# Shaping an antibody against a Geomonas oxidase family protein

The target is a pyridoxamine 5'-phosphate oxidase family protein from Geomonas, possibly just one domain of it: MITQAVKDLAERVGHAFVATSDAGGNPHLAAGRGVALFEPNRLVFEAWFCPTTMRNLQDNRHVAVVVADPDTGNGFQFVGVVERSADTAVLDGYIPDLEPPGLPQVQWRLEIRVEKVMAFSADAHSDRPLG

The starting binder is an antibody Fv: VH: EVQLQQSGPELVQPGASVKISCKTSGYDFIKYLMHWVKQSHGKSLEWIGGIIPKVDFTSYKQSFKDKATLTVDKSSSTAYMELNSLTSEDSAVYYCATKRFAYWGQGTLVTVSA VL: DILLTQSPAILSVSPGERVSFSCRASQSVEKKLHWFQQRINGSPRLLIEYASYLRSGIPSRFSGSGSGTDFTLTINSVESEDIADYYCQQSYDEKRTFGSGTKLEIK

Here is the predicted structure of the unmutated complex.
């Protein structure tokens, strides 16, 4: 379950990391911005593009996403499944409300159904489930 | 002026392959997704897939994953679609389209006959 | 896959009449719904992006509305060159889908 404390951290840190794997279990980690969290269980990751992540998701839609506060070492891991993906850019400023000028010409949006949220800390051994 | 010029019509035997070209001009080819669309006679449009020319990333509709192969030649600003193992169900007009479907090729008729 | 249902299959109207085309999505596509015109023997032509944004060069008699699952394309005063098939398309998912189309005929 995504709580206000989880949303507050995600907004404050401004970055997230996305883990995927191919069918053989080879892992890949990508970084991005544009993380938005919606109760009870939705995560949106956008304003980026990583070819390896997208190729992995074609064969394996399971993902983990981490947000962490670099100052405290505390954070959250979201484990889930990508339900939707779509290209989001390349309007060339034609519709400013949807795509401000100066964005990358190819961007992707991932919509993730969150199945589990775990808290962690650099100071403690934890993948503590949030209930 | 943005232009997408497709290769000419194809009459082919069942089991053969065909490679359709889409030569582009008038815009920055590598900045935009190139899409491919099938239209069977008297039927609606069906998205086949798309390719990002810059990084050679492709996405396909599931039913076309084993049927179509999308490629590009960046030096000539040309996109290609290869259709394999053709059957009569593959007879259709095929379009390329780019810049969020604002620009379309003229279409390529593929006819598969015994 | 997101199913787009267009109704009716055929619209027959007199010149100068107002006509509306319906497109219904099987799930919310937000405003990521686009409209195309296809004249006989022609390639599709993009009319409206993101439900309501009229493309440059498209006559102002065309307009679009809707959000979520229900969308409408409107021609305020039909002209003879508007005889065509009209399709909706969603880009909510990277794997686009198109509606089955509505044919516009002029009486």
């Amino acid at each position: 379950m995504i709580t206000q404390a989880v949303k507050d951290l995600a907004e404050r840190v401004g970055h997230a990391f996305v883990a995927t794997s191919d069918a053989g279990g080879n892992p890949h980690l990508a970084a991005g911005r544009g993380v938005a969290l919606f109760e009870p269980n939705r995560l949106v990751f956008e304003a980026w593009f990583c070819p390896t992540t997208m190729r992995n998701l074609q064969d394996n839609r399971h993902v983990a996403v981490v947000v962490a506060d670099p100052d405290t070492g505390n954070g959250f891991q979201f484990v889930g499944v990508v339900e939707r993906s779509a290209d989001t850019a390349v309007l060339d400023g034609y519709i400013p409300d949807l795509e401000p000028p100066g964005l990358p010409q190819v961007q992707w949006r991932l919509e993730i159904r969150v199945e589990k949220v775990m808290a962690f800390s650099a100071d403690a051994h934890s993948d503590r489930p949030l209930g | 002026e943005v232009q997408l010029q497709q290769s000419g019509p194809e009459l082919v035997q069942p089991g053969a392959s065909v490679k359709i070209s889409c030569k582009t001009s008038g815009y920055d080819f590598i900045k935009y997704l190139m899409h491919w669309v099938k239209q069977s006679h008297g039927k609606s449009l069906e998205w086949i897939g798309g390719i990002i020319p810059k990084v050679d990333f492709t996405s396909y509709k599931q039913s076309f994953k084993d049927k179509a192969t999308l490629t590009v030649d960046k030096s000539s600003s040309t996109a290609y679609m290869e259709l394999n193992s053709l059957t009569s169900e593959d007879s259709a007009v095929y379009y390329c389209a780019t810049k969020r479907f604002a620009y379309w090729g003229q279409g390529t008729l593929v006819t598969v006959s015994a | 896959d997101i199913l787009l249902t267009q109704s009716p299959a055929i619209l027959s109207v007199s010149p100068g009449e107002r006509v509306s085309f319906s497109c219904r999505a099987s799930q919310s596509v937000e405003k990521k719904l686009h409209w195309f015109q296809q004249r006989i023997n022609g390639s599709p032509r993009l009319l409206i992006e993101y439900a309501s944004y009229l493309r440059s060069g498209i006559p102002s008699r065309f307009s679009g509305s809707g959000s979520g699952t229900d969308f409408t394309l409107t021609i305020n005063s039909v002209e003879s060159e508007d005889i065509a098939d009209y399709y909706c398309q969603q880009s909510y998912d990277e794997k686009r889908t198109f509606g089955s189309g509505t044919k516009l005929e002029i009486k």

Numbering runs sequentially along each chain; antibody residues are marked heavy or light. The target site includes F49, a helical surface bearing M54, R55 and Q58, strand residues R84 to D87 and W108, and loop residues including V90 to L98 and Q105.

All structures and outcomes here are computer predictions based on a model's rating of the interface, not measurements. Each round is compared with the parent sequence, the best design so far.

## The CDR3 loops and their neighbours

Round 1. Light L54 hydrogen-bonds through its backbone to target Y94, and light R96 forms a salt bridge with target D87. What happens with light L54->R and light R96->Y?

Prediction: The design ranks far worse, and the model cannot place it reliably. Tyrosine cannot supply the charge that paired with D87, a plausible cause, though either replacement could contribute.

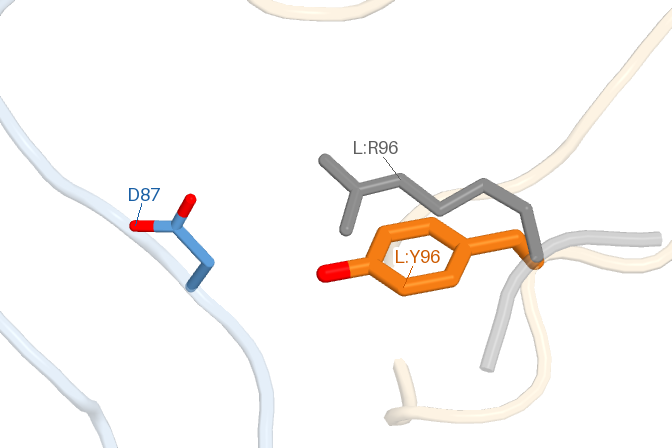
Light R96->Y beside target D87, with the old side chain gray, the new one orange and target residues blue. Only one of the repeated predictions is pictured each time, with dashes for its possible hydrogen bonds; the discussion ignores those that don't recur across predictions.

Round 2. Heavy Y32 grazes target V90, D92 and Q105, while light S91 brushes target A86. How do heavy Y32->L and light S91->R fare?

Prediction: They are far inferior by the score, with no dependable pose. Such faint contacts explain little, though arginine may be too large for the serine's place.

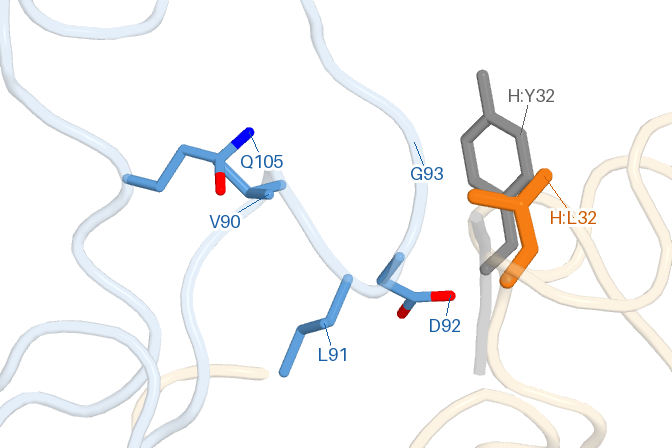
Heavy Y32->L with target V90, L91, D92 and Q105.

Round 3. What about light L54->I and light S91->I, at the positions meeting target Y94 and A86?

Prediction: This pair ranks far worse, and its placement is uncertain. Isoleucine could keep the backbone bond, so crowding at light 91 is one possible explanation.

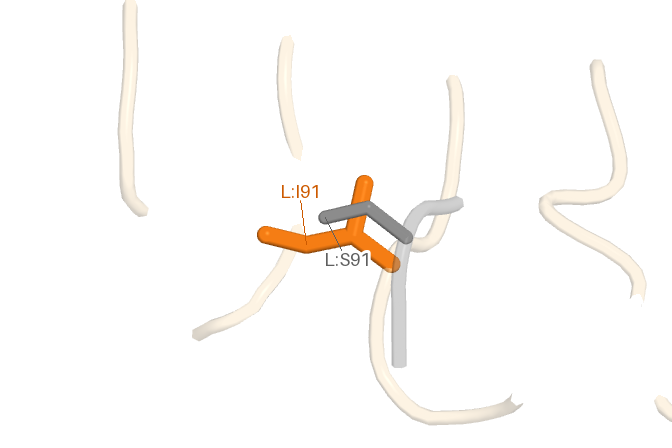
Light S91->I, with no target residue near enough to draw.

Round 4. Heavy S59 skims target Q58, heavy R100 lies against target V90 and bonds to its backbone, and light L54 bonds to target Y94. What follows from heavy S59->Y, heavy R100->D and light L54->T?

Prediction: The trio ranks far better and becomes the parent sequence. Heavy Y59 packs against target W108, while light T54 has no lasting contact. Heavy Y32 settles on target Q105, and light E49 bonds to target Y94. The new aromatic packing may help, but credit cannot be divided. Heavy D100 sits near the like-charged target D87, so its contacts offer no explanation.

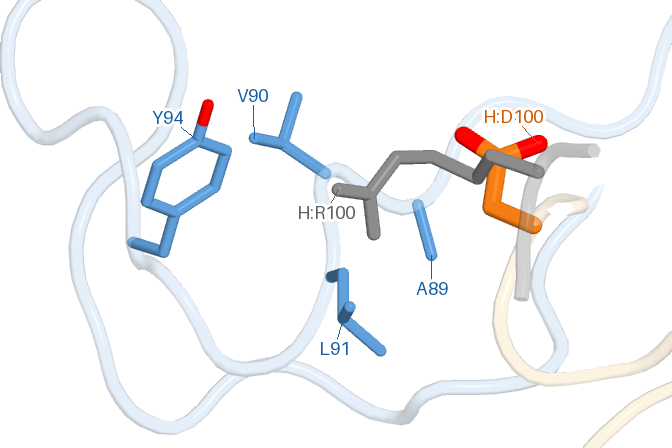
Heavy R100->D with target A89, V90, L91 and Y94.

## Around target W108 and the helix

Round 5. Heavy Y59 rests on target W108, and light Y50 on target V90, I95 and L98. Light E94 hydrogen-bonds to target S85 and W108. Where do heavy Y59->S, light Y50->K and light E94->D lead?

Prediction: To a far worse ranking and no credible pose. Two packing rings disappear, a charge faces a greasy patch, and the shorter acid may not reach its partners.

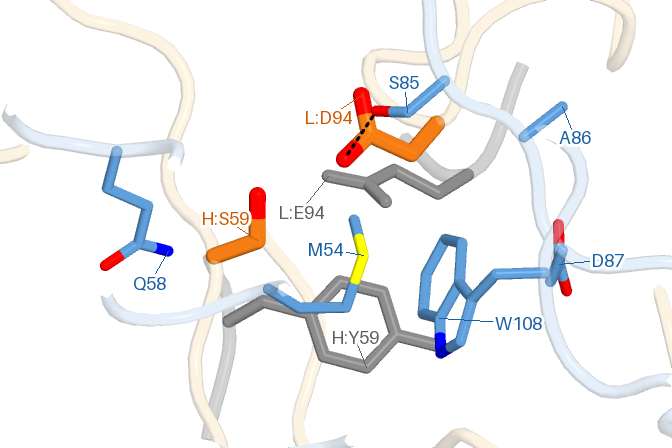
Light E94->D and heavy Y59->S with target S85, D87 and W108.

Round 6. Light Y53 covers target I95 and L98, and light E94 still engages target S85 and W108. What do light Y53->S and light E94->S do?

Prediction: The result is inferior by the score. The pose shifts and light S53 loses steady contact. Light S94 keeps backbone bonding to S85 but not the hydrogen bond to W108, suggesting serine is too short.

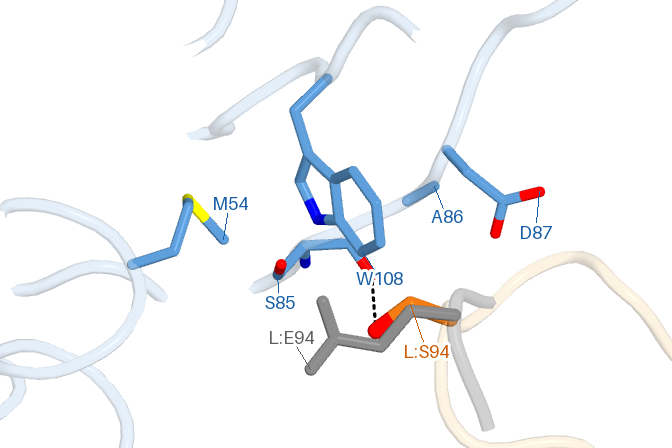
Light E94->S with target S85, A86 and W108.

Round 7. Heavy F57 packs against target F49, M54, R55 and Q58, and light Y50 against target V90, I95 and L98. How does the site take heavy F57->W and light Y50->W?

Prediction: The design ranks far worse. Heavy W57 trades R55 and Q58 for target W108, while light W50 keeps its partners. Heavy Y32 and K99 both lose target D92, so the larger rings may disturb contacts elsewhere.

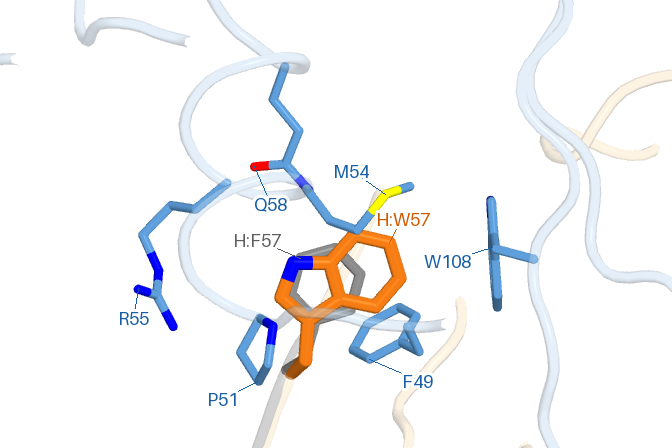
Heavy F57->W with target F49, M54, R55, Q58 and W108.

Round 8. In the parent sequence, heavy Y32 bonds to target D92 and packs on L91 and Q105. Heavy F57 meets the helix, and light R96 pairs with target D87. What of heavy Y32->M, heavy F57->N and light R96->Y?

Prediction: Far inferior by the score, with no trustworthy pose. A hydroxyl, a packing ring and a positive charge go together, and any could matter.

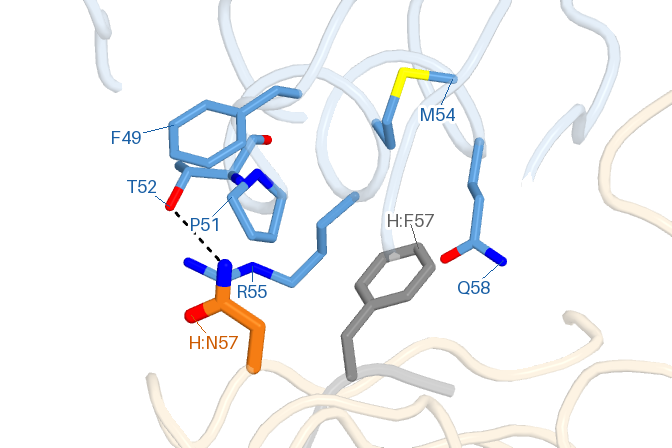
Heavy F57->N with target F49, M54, R55 and Q58.

Round 9. Light Y92 packs against and hydrogen-bonds to target R84. What if light Y92->A joins heavy F57->M at the helix and light R96->Q opposite target D87?

Prediction: The combination ranks far worse and finds no convincing placement. Alanine probably cannot cover R84, methionine lacks a flat face, and glutamine cannot form a salt bridge.

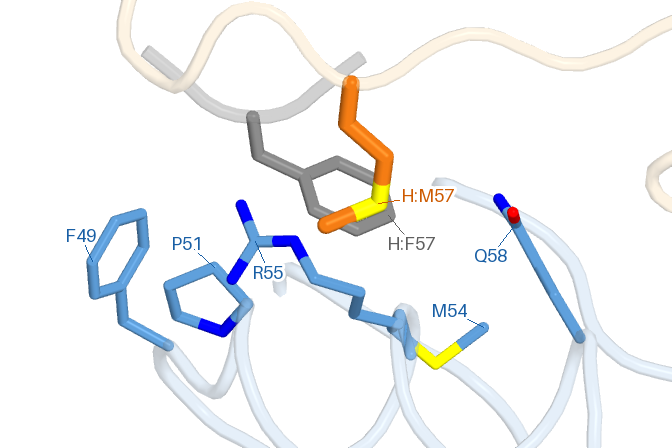
Heavy F57->M with target F49, M54, R55 and Q58.

## The target loop and adjoining strand

Round 10. Heavy Y32 touches target L91, D92 and Q105, and the heavy T58 backbone bonds to target Q58. How do heavy Y32->G and heavy T58->S compare?

Prediction: They rank worse. Heavy S58 preserves the backbone bond, but heavy G32 only grazes target Q105 and V106, and heavy K99 switches from target D92 to D87. Losing the tyrosine is the likelier cause.

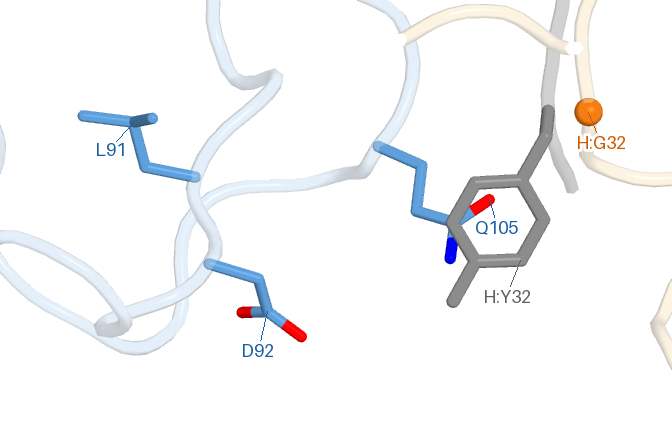
Heavy Y32->G with target L91, D92 and Q105.

Round 11. Heavy K99 packs on target L91 and forms a salt bridge with D92; light D93 brushes target R84 to A86. What comes of heavy K99->D and light D93->L?

Prediction: A far worse ranking. In a shifted pose, heavy D99 touches target V90 and the L91 backbone, light L93 packs on R84, and heavy Y32 loses D92 and Q105. Reversing the charge facing D92 probably outweighs the new contacts.

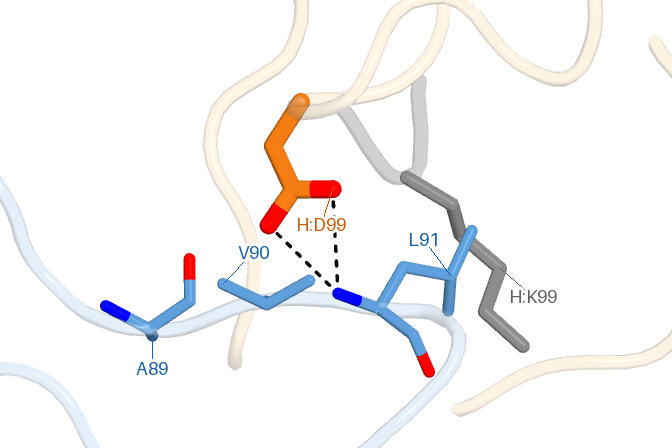
Heavy K99->D with target A89, V90 and L91, the old binder laid onto the new pose.

Round 12. Heavy Y59 and light E94 both contact target W108. What happens under heavy Y59->S and light E94->S?

Prediction: The pair is far inferior by the score, without a reliable pose. Light E94->S cost less alongside its round 6 partner, hinting that heavy Y59 matters here.

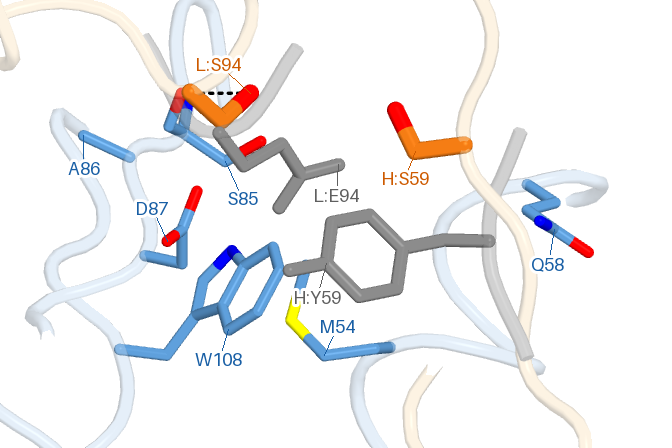
Light E94->S and heavy Y59->S with target S85, D87 and W108.

Round 13. Light E49, a framework residue, bonds to and packs on target Y94, which light R55 also touches. What do light E49->L and light R55->M bring?

Prediction: This design ranks better, and both replacements enter the parent sequence. Light L49 packs on target L91 and I95, and light M55 on L91 and Y94. The backbones of light T54 and S56 gain bonds to Y94. Nonpolar side chains seem to suit this hydrophobic loop better than charged ones.

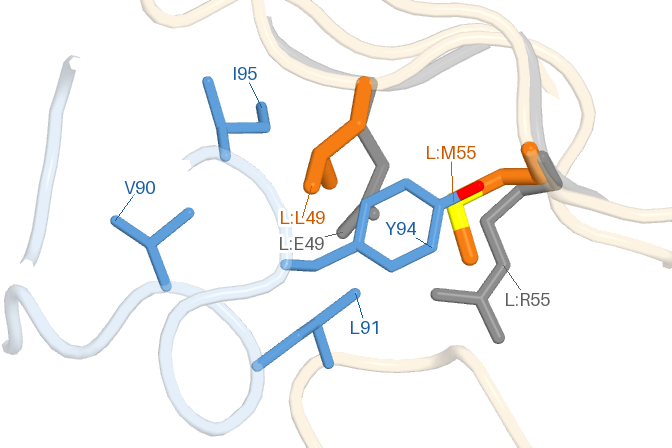
Light E49->L and light R55->M with target L91, Y94 and I95.

Round 14. Heavy Y59 lies on target W108, and light R96 pairs with target D87. How about heavy Y59->D and light R96->L?

Prediction: It ranks far worse, with no settled pose. Removing a positive charge and adding a negative one near D87 is probably unfavorable, as is losing the ring.

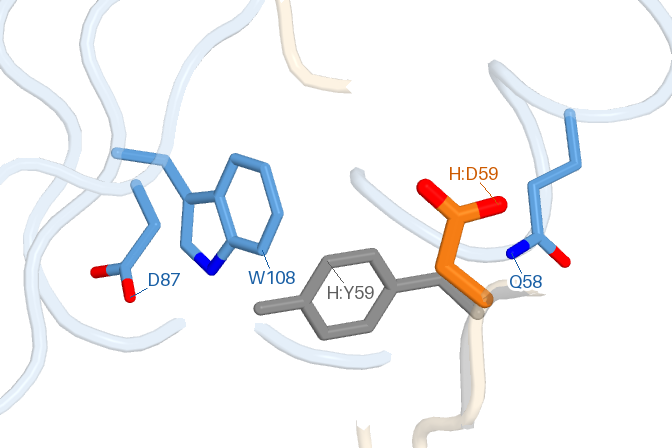
Heavy Y59->D with target Q58, D87 and W108.

Round 15. Heavy D100 packs on target L91 near the acidic D87, and light Y50 covers target V90, I95 and L98. What is the effect of heavy D100->G and light Y50->W?

Prediction: The variant is inferior by the score. Heavy G100 makes no stable contact, and light W50 moves onto target D92. Heavy Y32 and K99 lose D92, as in round 7, which casts suspicion on the shared tryptophan.

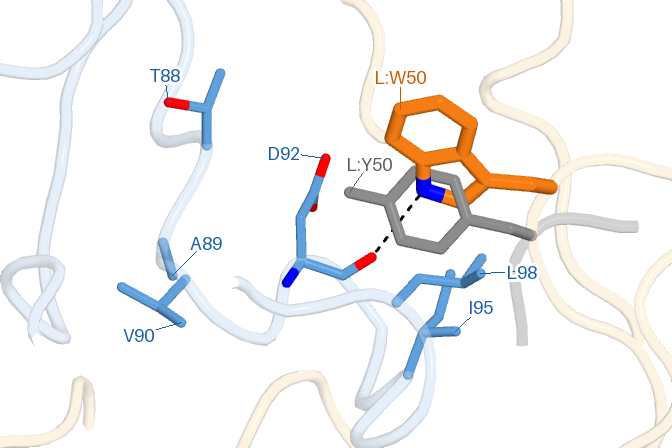
Light Y50->W with target V90, D92, I95 and L98.

Round 16. Heavy K31 skims target Q105 and V106, heavy L33 packs on target D87 and W108, and light Y92 holds target R84. What results from heavy K31->R, heavy L33->K and light Y92->Q?

Prediction: The design ranks far worse. Heavy K33 gains a salt bridge with D87, and heavy R31 remains peripheral. Light Q92 loses the hydrogen bonds to R84, and heavy K99 loses target D92. The new ion pair apparently cannot compensate.

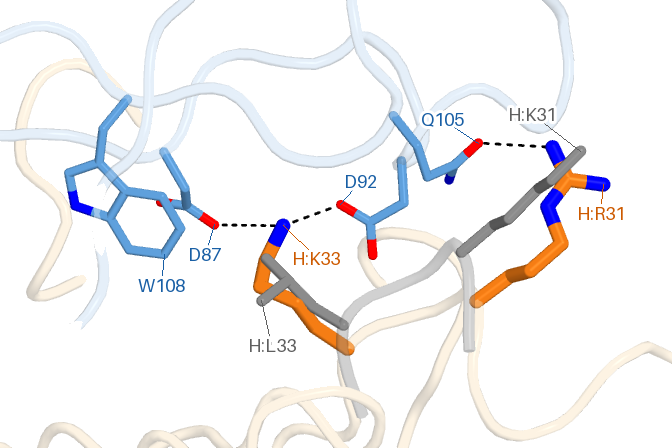
Heavy L33->K and heavy K31->R with target D87, D92, Q105 and W108.

## The whole interface

The best design comes from round 13. It carries heavy S59->Y and R100->D with light E49->L, L54->T and R55->M, and ranks far better than the start, with a confidently predicted interface.

Its sequence is: VH: EVQLQQSGPELVQPGASVKISCKTSGYDFIKYLMHWVKQSHGKSLEWIGGIIPKVDFTYYKQSFKDKATLTVDKSSSTAYMELNSLTSEDSAVYYCATKDFAYWGQGTLVTVSA VL: DILLTQSPAILSVSPGERVSFSCRASQSVEKKLHWFQQRINGSPRLLILYASYTMSGIPSRFSGSGSGTDFTLTINSVESEDIADYYCQQSYDEKRTFGSGTKLEIK

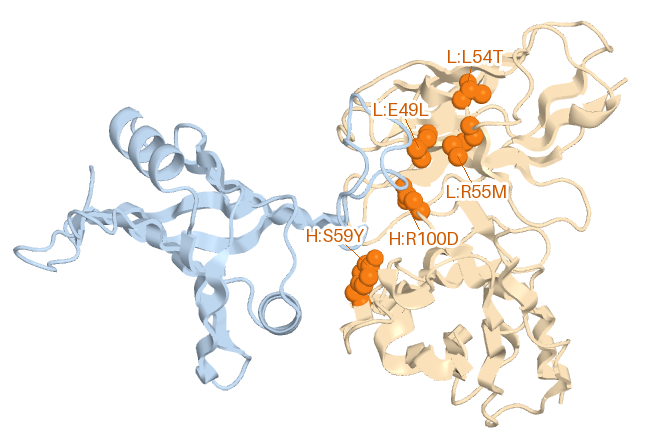
The final complex, target pale blue and binder pale orange, with side chains that differ from the start as orange spheres.

Since replacements always came in groups, lessons about single positions are inferences. The predictions favor nonpolar side chains at light 49 and 55 against target L91, Y94 and I95, with light Y50 and Y53 alongside. They favor heavy L33 and Y59 around target W108, heavy F57 against the helix, and light Y92 on target R84.

Among polar contacts, they favor light R96 opposite target D87, heavy K99 and Y32 at target D92, and the reach of light E94 to target S85 and W108. They disfavor removing those positive charges, shrinking the contacting aromatics, putting tryptophan at light 50 or heavy 57, and adding bulk at light 91.